Designing a minibinder for a DUF2203 family protein

The site on this bacterial DUF2203 family protein posed a mixed chemical problem. Greasy side chains lay beside charged groups and exposed backbone, so a binder had to cover nonpolar surface while finding partners for the polar atoms it buried. All structures here were predicted, and every binding outcome was computed from them rather than measured.

Target: MNYQHTIHFTLEAANDKLDNIKADIEEMMNLKRKLDQKGFDVYSHSYLGGSGPNGQGAFPEEMEGLINILRRLNDDGVIVKGIDRGLVDFPHLRNNGEEVYLCWKYGEGDINWWHTIPDGFSGRRNISEL

Starting design: MEEKNKREKKKVEKLEAELKKKLKELLEKYKNKKLDEKSQPVYDIAKKYAKNADEPGIQAEILKIIIMALFFILQLKSQQ

Predicted complex (target, then binder):
């Protein structure tokens, strides 16, 4: 069998991982909000620090923090799909062998949703159908 | 209202395609460059998101963050 991911979570393991990473997800969302307040945008502001007068070229600490969080989550097998809403996916193997994503959005408590890889967030199904 | 939402969805999809293309171009431009310890992790995460770029749900905001970080580290290397 050829799977897209090498790390897969049971539902229980994903909920345990989620408890360990909720602070990172919250900080990721906080750092992104701070960057938005500074007006960073690759096509509106060209480069880091090019968004205002004098071409402020410093690499923001918020950007460094975001990259570090994304790297840590990716190393754990957690896929960040959206920063603003704290949207993450956990690769999972169903009993029938299908590779899917357990899906969680910041504020949802324990994981209650999953979707097929091509369906994405909009195609989420309740965990009762897993 | 529905025409505005459809127009916004098309605009977002076009932006995401442009960002994915730019990310892949930056990675290719520097794939054989020796990167220092601080720069290599940024390049490595960018490669992973470029690989996943064809998946539905990877949002433009993530691609923007990664592209900005790549520009910073690669621009520093290209200057000296």
């Amino acid at each position: 069998m050829n799977y897209q991911h090498t790390i897969h979570f049971t539902l229980e393991a994903a909920n345990d991982k989620l408890d360990n990473i909720k602070a990172d997800i919250e900080e990721m969302m906080n750092l992104k909000r701070k960057l938005d307040q500074k007006g960073f945008d690759v096509y509106s502001h060209s480069y880091l620090g090019g968004s205002g007068p004098n071409g402020q070229g410093a690499f923001p600490e918020e950007m460094e923090g975001l990259i570090n969080i994304l790297r840590r989550l990716n190393d754990d097998g957690v896929i960040v799909k959206g920063i603003d809403r704290g949207l993450v996916d956990f690769p999972h193997l169903r009993n029938n062998g299908e590779e899917v994503y357990l899906c969680w959005k910041y504020g949802e408590g324990d994981i209650n949703w999953w979707h097929t890889i091509p369906d994405g967030f909009s195609g989420r199904r309740n965990i009762s159908e897993l | 209202m529905e025409e505005k939402n459809k127009r916004e969805k098309k605009k977002v999809e076009k932006l995401e395609a442009e960002l994915k293309k730019k990310l892949k171009e930056l990675l290719e431009k520097y794939k054989n460059k020796k990167l220092d310890e601080k720069s290599q992790p940024v390049y490595d995460i960018a490669k992973k998101y470029a690989k996943n770029a064809d998946e539905p749900g990877i949002q433009a905001e993530i691609l923007k963050i990664i592209i900005m970080a790549l520009f910073f580290i690669l621009q520093l290397k290209s200057q000296q």

Each trial edited the best binder so far, called the reference, which at first was the 80-residue starting design.

Trial 1 combined L19->Q, in the first helix against target Y43, with K48->L, in the second, where lysine touched target N74 and formed a salt bridge with D75. The pair seemed inconsequential for predicted binding, and the reference stayed. Glutamine only grazed Y43, while leucine kept the N74 contact without the salt bridge, suggesting that this charge pair contributed little.

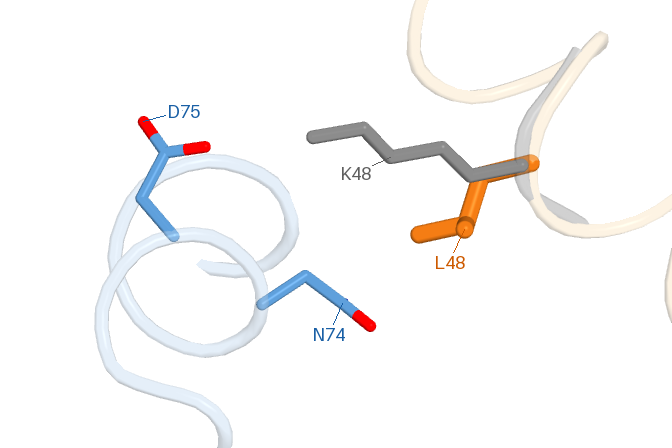
K48->L beside target N74 and D75, with the old side chain gray, the new one orange and target residues blue. The close-ups each come from a single predicted structure, whose polar contacts are dashed; only those that persist from model to model count as bonds in the text.

Trial 2 made E61->K and M68->W in the third helix. The glutamate had hydrogen-bonded to the backbone of target I83 and D84, and the methionine had rested on target F40, V42 and M63. Versus the reference, this was probably a far weaker binder, with no reliable placement on the target. Lysine cannot accept those hydrogen bonds and tryptophan may have been too bulky, but either edit could have been responsible.

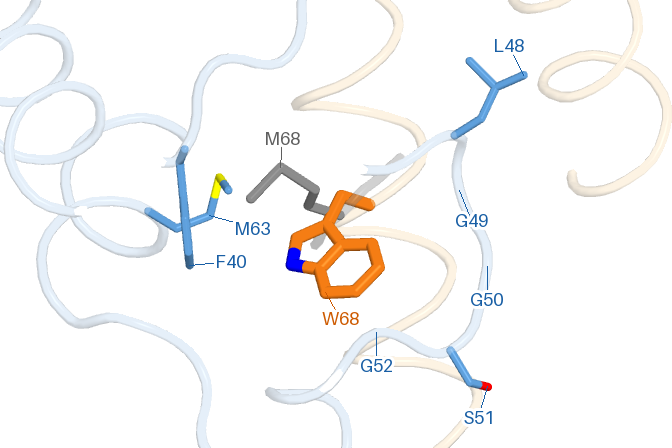
M68->W with target F40, L48 and M63.

Trial 3 again removed the salt bridge to target D75 with K48->L, adding Q75->L at a binder loop residue that brushed target Y47. With these edits, predicted binding held steady. The first leucine still lay against target N74 and the second found no lasting partner. The salt bridge again looked dispensable.

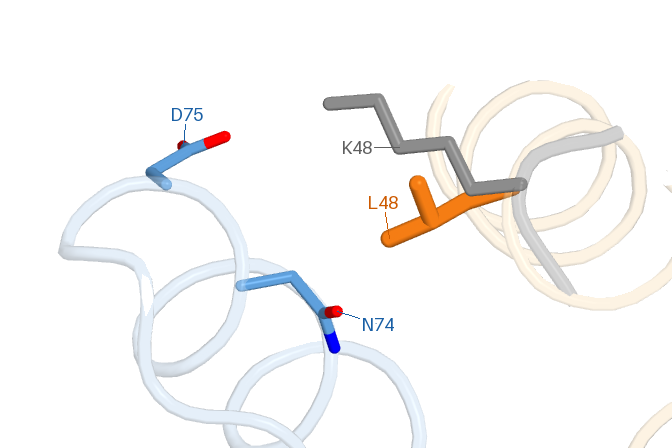
K48->L with target N74 and D75.

Trial 4 paired L19->I, against target Y43, with V42->L, in the second helix just within reach of target I67. The computed verdict was a loss. Isoleucine kept Y43 and leucine pressed on I67, but binder P41 lost target R71 and binder I45 lost target L70. The larger leucine may have propped the helix away, though it was not tested alone.

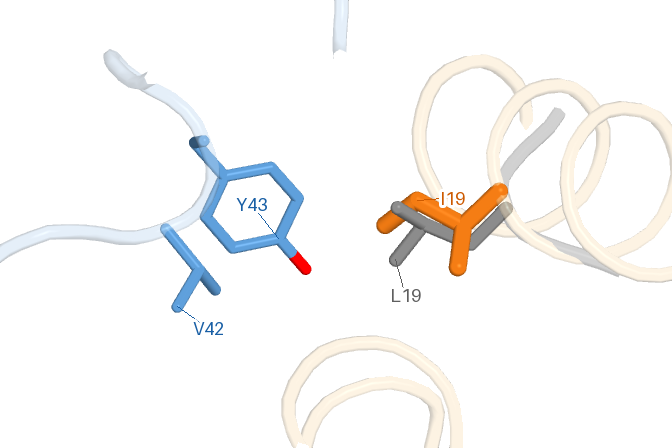
L19->I with target V42 and Y43.

Trial 5 made K38->V, at a loop lysine that skimmed target E64, and F71->L, at a third-helix ring resting on target Y47. The pair seemed strongly unfavorable to predicted binding, and the complex could not be modelled with confidence. Lost aromatic packing or a loop disturbed by a branched residue might have been the cause.

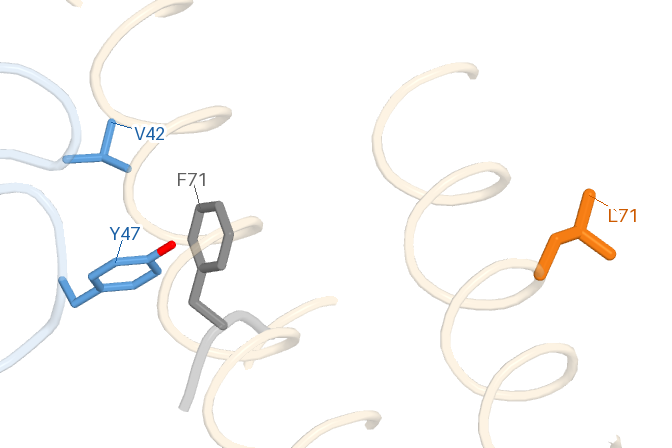
F71->L laid onto the reference pose, with target V42 and Y47.

Trial 6 tested K22->R alone, at a first-helix position with no consistent target contact. The variant was probably as good a binder as the reference. Arginine kept the charge and only just reached target Y47, apparently too little to matter.

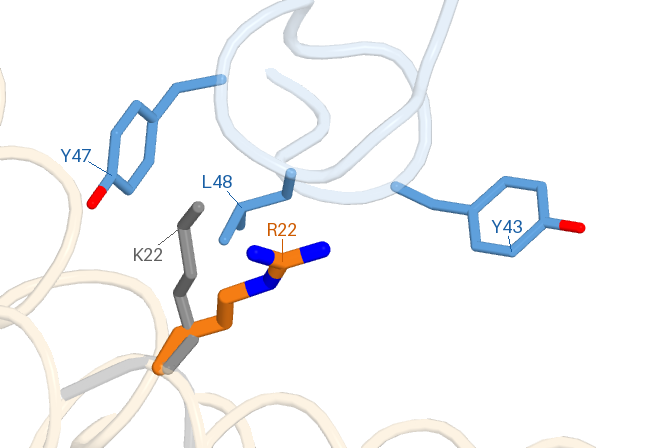
K22->R with target Y43, Y47 and L48.

Trial 7 combined P56->E, in the loop against target P118, with A69->V, in the third helix against target F59 and I67. With these edits, predicted binding weakened. The glutamate reached target I117, paired with K81 and hydrogen-bonded to Y101, but binder E55 lost those same two bonds. The new acid thus seemed merely to displace an old one, while approaching acidic target D89. Valine added contact with target M63, yet binder I45 left target L70, possibly through crowding.

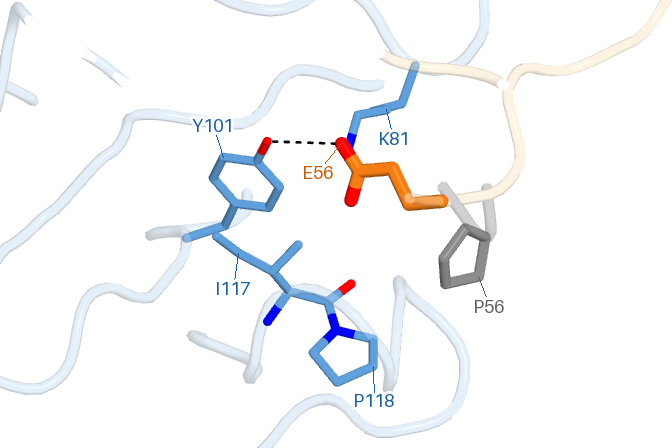
P56->E with target K81, Y101, I117 and P118.

Trial 8 made only E61->D, shortening the acid that bonded to the backbone of target I83 and D84. The computed verdict was a gain, and this became the reference. Aspartate kept both bonds, despite the nearby charge of D84, and also touched target G82. Binder Y49, I62 and I65 gained packing on target V80, L70 and I83 respectively, although I62 left K81. The shorter side chain plausibly let the nonpolar face settle closer.

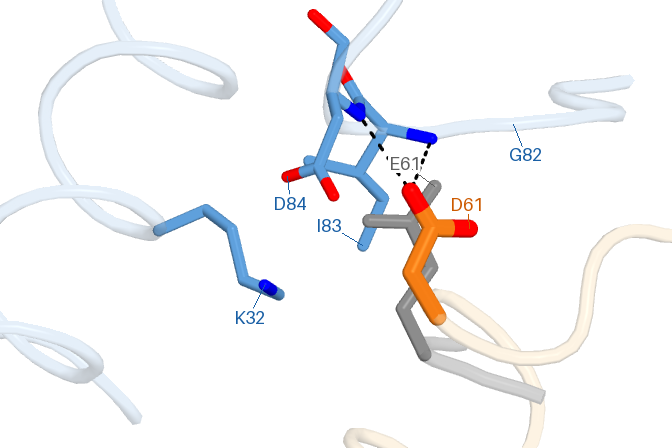
E61->D with target K32, G82, I83 and D84.

Trial 9 joined I58->F, in the loop against target K81, to A69->V, where alanine now touched target F59, M63 and I67. The pair seemed unfavorable to predicted binding. Phenylalanine added target I79, but valine lost F59, binder F72 lost target F40 and P60, and binder I45 traded target L70 for R71. Both valine variants had fared worse, hinting at limited room, though each carried another edit.

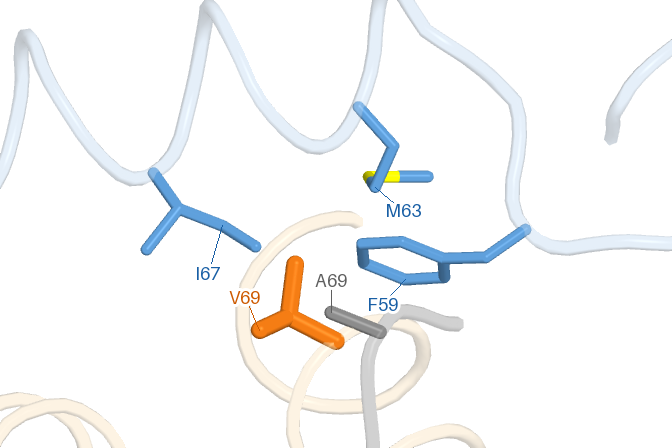
A69->V with target F59, M63 and I67.

Trial 10 put charges on the third helix with I65->E and F71->K. The isoleucine had contacted target K32, M63, L66 and I83, and the phenylalanine target V42 and Y47. Versus the reference, this was probably an equally good binder. Glutamate kept all but M63, lying near both positive K32 and negative target D36, while lysine only grazed V42. New packing elsewhere, including binder V42 on target F59, may have compensated. Losing the ring was evidently survivable, so that loss alone was a doubtful explanation for trial 5.

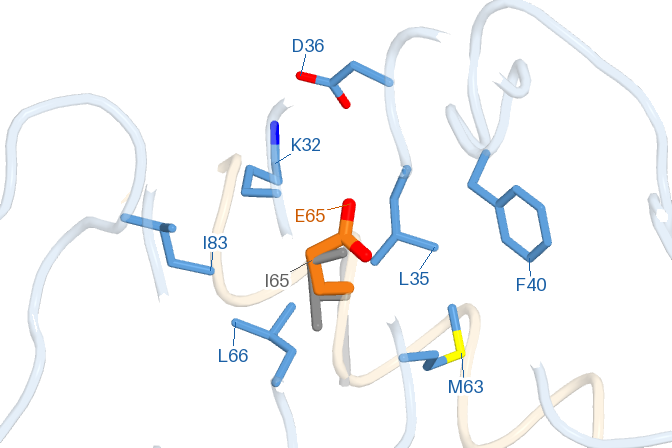
I65->E with target K32, D36, M63, L66 and I83.

Trial 11 made L15->A, in the first helix against target Y43, and Y49->H, in the second, where tyrosine lay on target V80 and hydrogen-bonded to its backbone. With these edits, predicted binding weakened. Both smaller residues scarcely reached their partners, and the hydrogen bond disappeared. Reach probably mattered at one or both positions, and new contacts elsewhere did not make up for it.

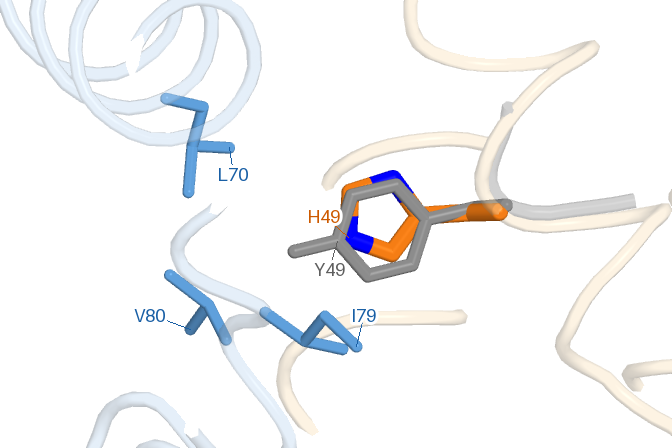
Y49->H with target L70, I79 and V80.

Trial 12 combined G57->V, at a loop glycine glancing off target K81, with A69->W, against target F59, M63 and I67. The computed verdict was a large loss, and the binder shifted position. Valine met target G120, tryptophan kept only I67, and binder I45 and I65 came off target L70 and K32 respectively. The ring was probably too large, although replacing glycine could also have strained the loop.

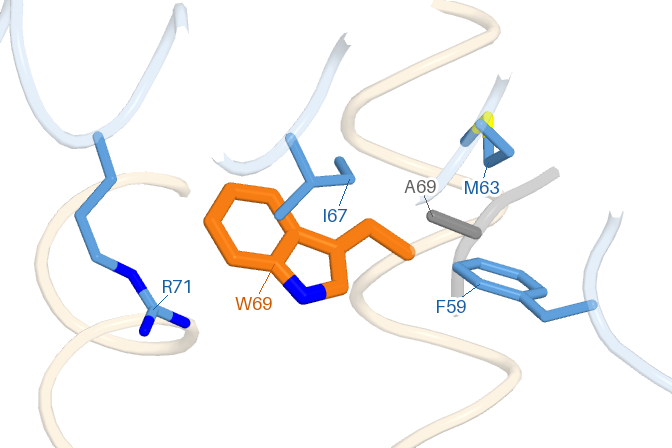
A69->W with target F59, M63, I67 and R71.

Trial 13 made K38->I, at a loop position then without a stable partner, and M68->I, where methionine lay among target F40, D41, V42 and M63. The pair seemed strongly unfavorable to predicted binding, and no trustworthy complex emerged. Isoleucine may have fitted poorly where flexible methionine had sat. However, this variant also shared a branched residue at binder position 38 with trial 5, so the blame remained unassigned.

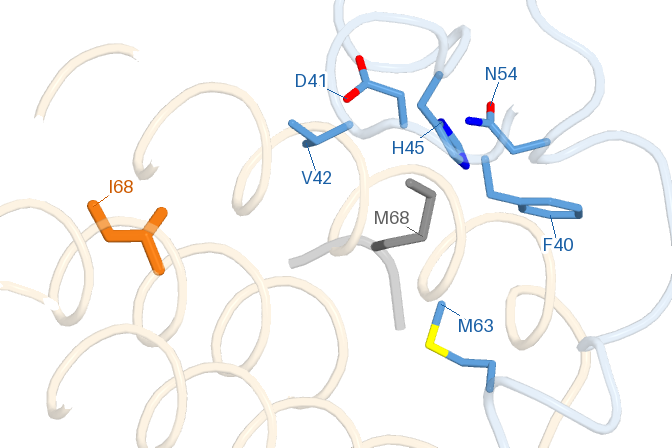
M68->I laid onto the reference pose, with target F40, D41, V42 and M63.

Trial 14 made two third-helix edits, I67->M against target V42 and I73->A at a position with no regular target contact. The variant was probably the stronger binder, and it became the reference. Methionine stayed on V42 and alanine lightly touched target F59, while binder K22 gained target L48 and binder I45 gained target R71. Both new residues favor helices and may have eased packing, but the contacts did not single out either.

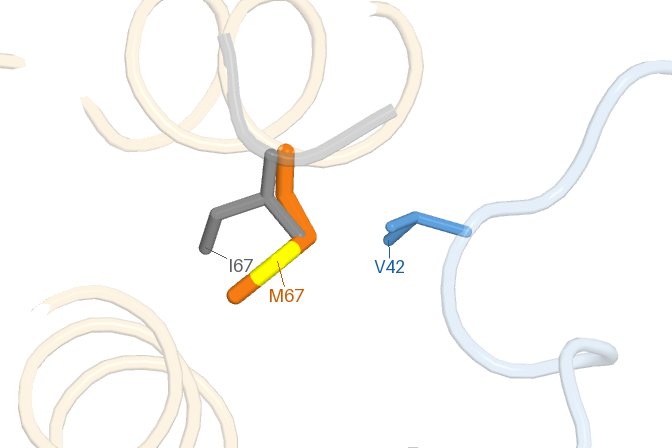
I67->M with target V42.

Trial 15 combined N52->E, at a second-helix residue grazing target Q4 and I79, with E55->K. The loop glutamate had paired with target K81, hydrogen-bonded to Q4 and Y101, and packed on Y101 and I117. With these edits, predicted binding improved, and the variant became the reference. Binder E52 lay on I79 and K81, took over the salt bridge and bonded to Y101, while binder K55 kept the hydrogen bonds and I117. Unlike trial 7, this moved the acid without leaving a competitor, which may explain the gain, though neither edit was isolated.

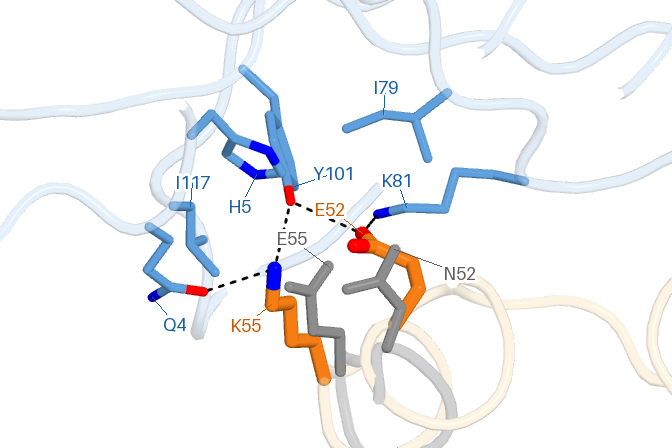
N52->E and E55->K with target Q4, I79, K81, Y101 and I117.

Trial 16 paired E2->S, at a first-helix residue away from the interface, with Q59->E, whose loop glutamine touched target K81, G82 and L87 and shared a backbone hydrogen bond with K81. The computed verdict was neutral, and the reference stayed. Serine found no partner. Glutamate kept the backbone bond and exchanged L87 for a salt bridge with target R85, apparently an even trade.

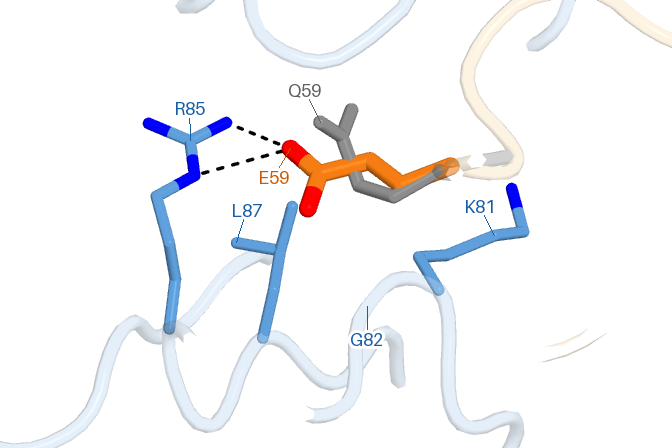
Q59->E with target K81, G82, R85 and L87.

Trial 17 made V42->H, against target F59, and A69->R, against target M63 and I67. The pair seemed strongly unfavorable to predicted binding, leaving the binder's placement uncertain. Both edits put larger, polar groups against a greasy surface, so crowding and the cost of shedding water were plausible causes.

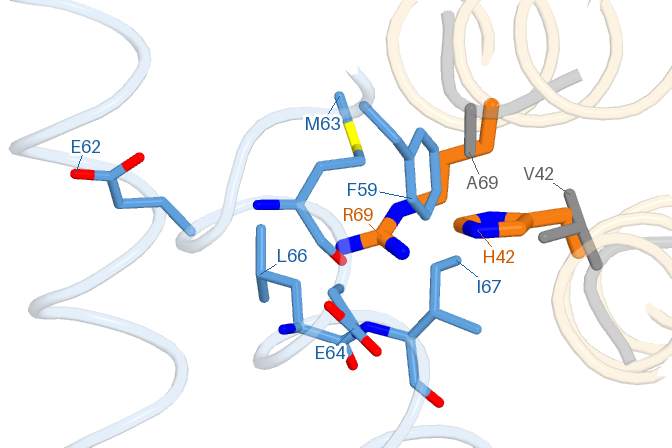
V42->H and A69->R laid onto the reference pose, with target F59, M63, L66 and I67.

Trial 18 combined F71->A, whose ring now lay among target V42, H45, Y47 and L48, with K77->Y, at a loop residue brushing target H45, S46 and Q56. This was probably a weaker binder than the reference. Neither replacement held a contact, and binder K22 lost target Y47. Alanine may have left a gap that the longer lysine of trial 10 partly covered, although the tyrosine could also have contributed.

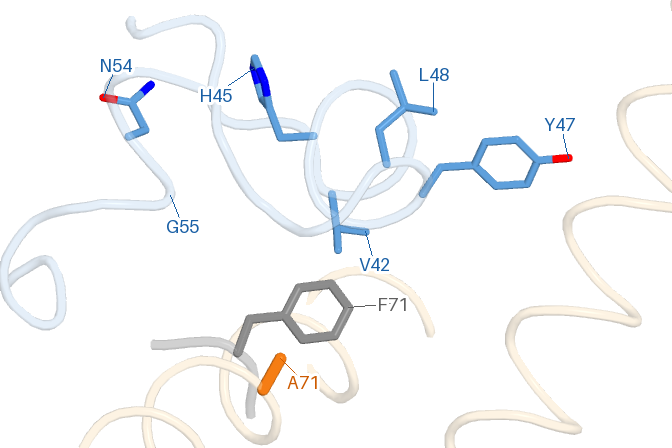
F71->A with target V42, H45, Y47 and L48.

The best design overall came from trial 15 and carried N52->E, E55->K, E61->D, I67->M and I73->A. It was predicted to bind far better than the start, with a confidently modelled interface.

Final design: MEEKNKREKKKVEKLEAELKKKLKELLEKYKNKKLDEKSQPVYDIAKKYAKEADKPGIQADILKIIMMALFFALQLKSQQ

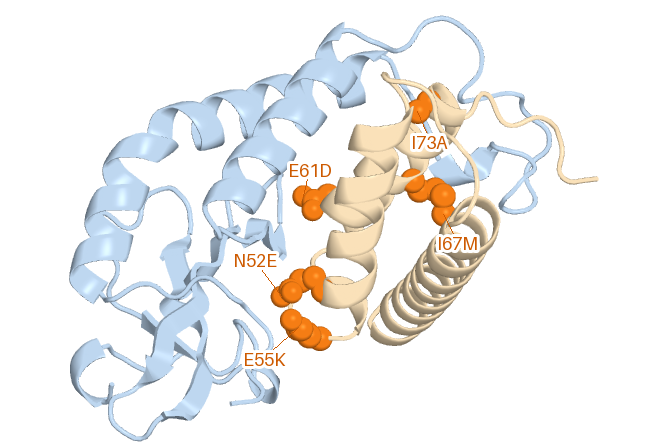
The whole final complex, with the target pale blue, the binder pale orange and side chains that differ from the start as orange spheres.

The predictions favored a close nonpolar fit edged by well-placed polar groups. Binder V42, I45, I62, I65, M68, A69 and F72 covered the surface around target F40, F59, M63, I67 and L70, while binder L15 and F71 met target Y43 and Y47. Along the polar edge, the preferred arrangement was a short acid at binder position 61 for the backbone of target I83 and D84, tyrosine at 49 for the backbone of target V80, and glutamate at 52 with lysine at 55 around target K81 and Y101. Binder position 59 supplied a backbone bond with either side chain tried.

Changes at binder positions 19, 22 and 48, and charges at 65 and 71 together, could be tolerated, and salt bridges to target D75 or R85 brought no evident predicted benefit. The predictions argued against enlarging binder residues 42 or 69, replacing M68, putting branched residues at 38, trimming 15, 49 or 71, and setting acids in competition for target K81. All of those cautions came from paired edits, making them less certain than the single-edit preference for aspartate at 61.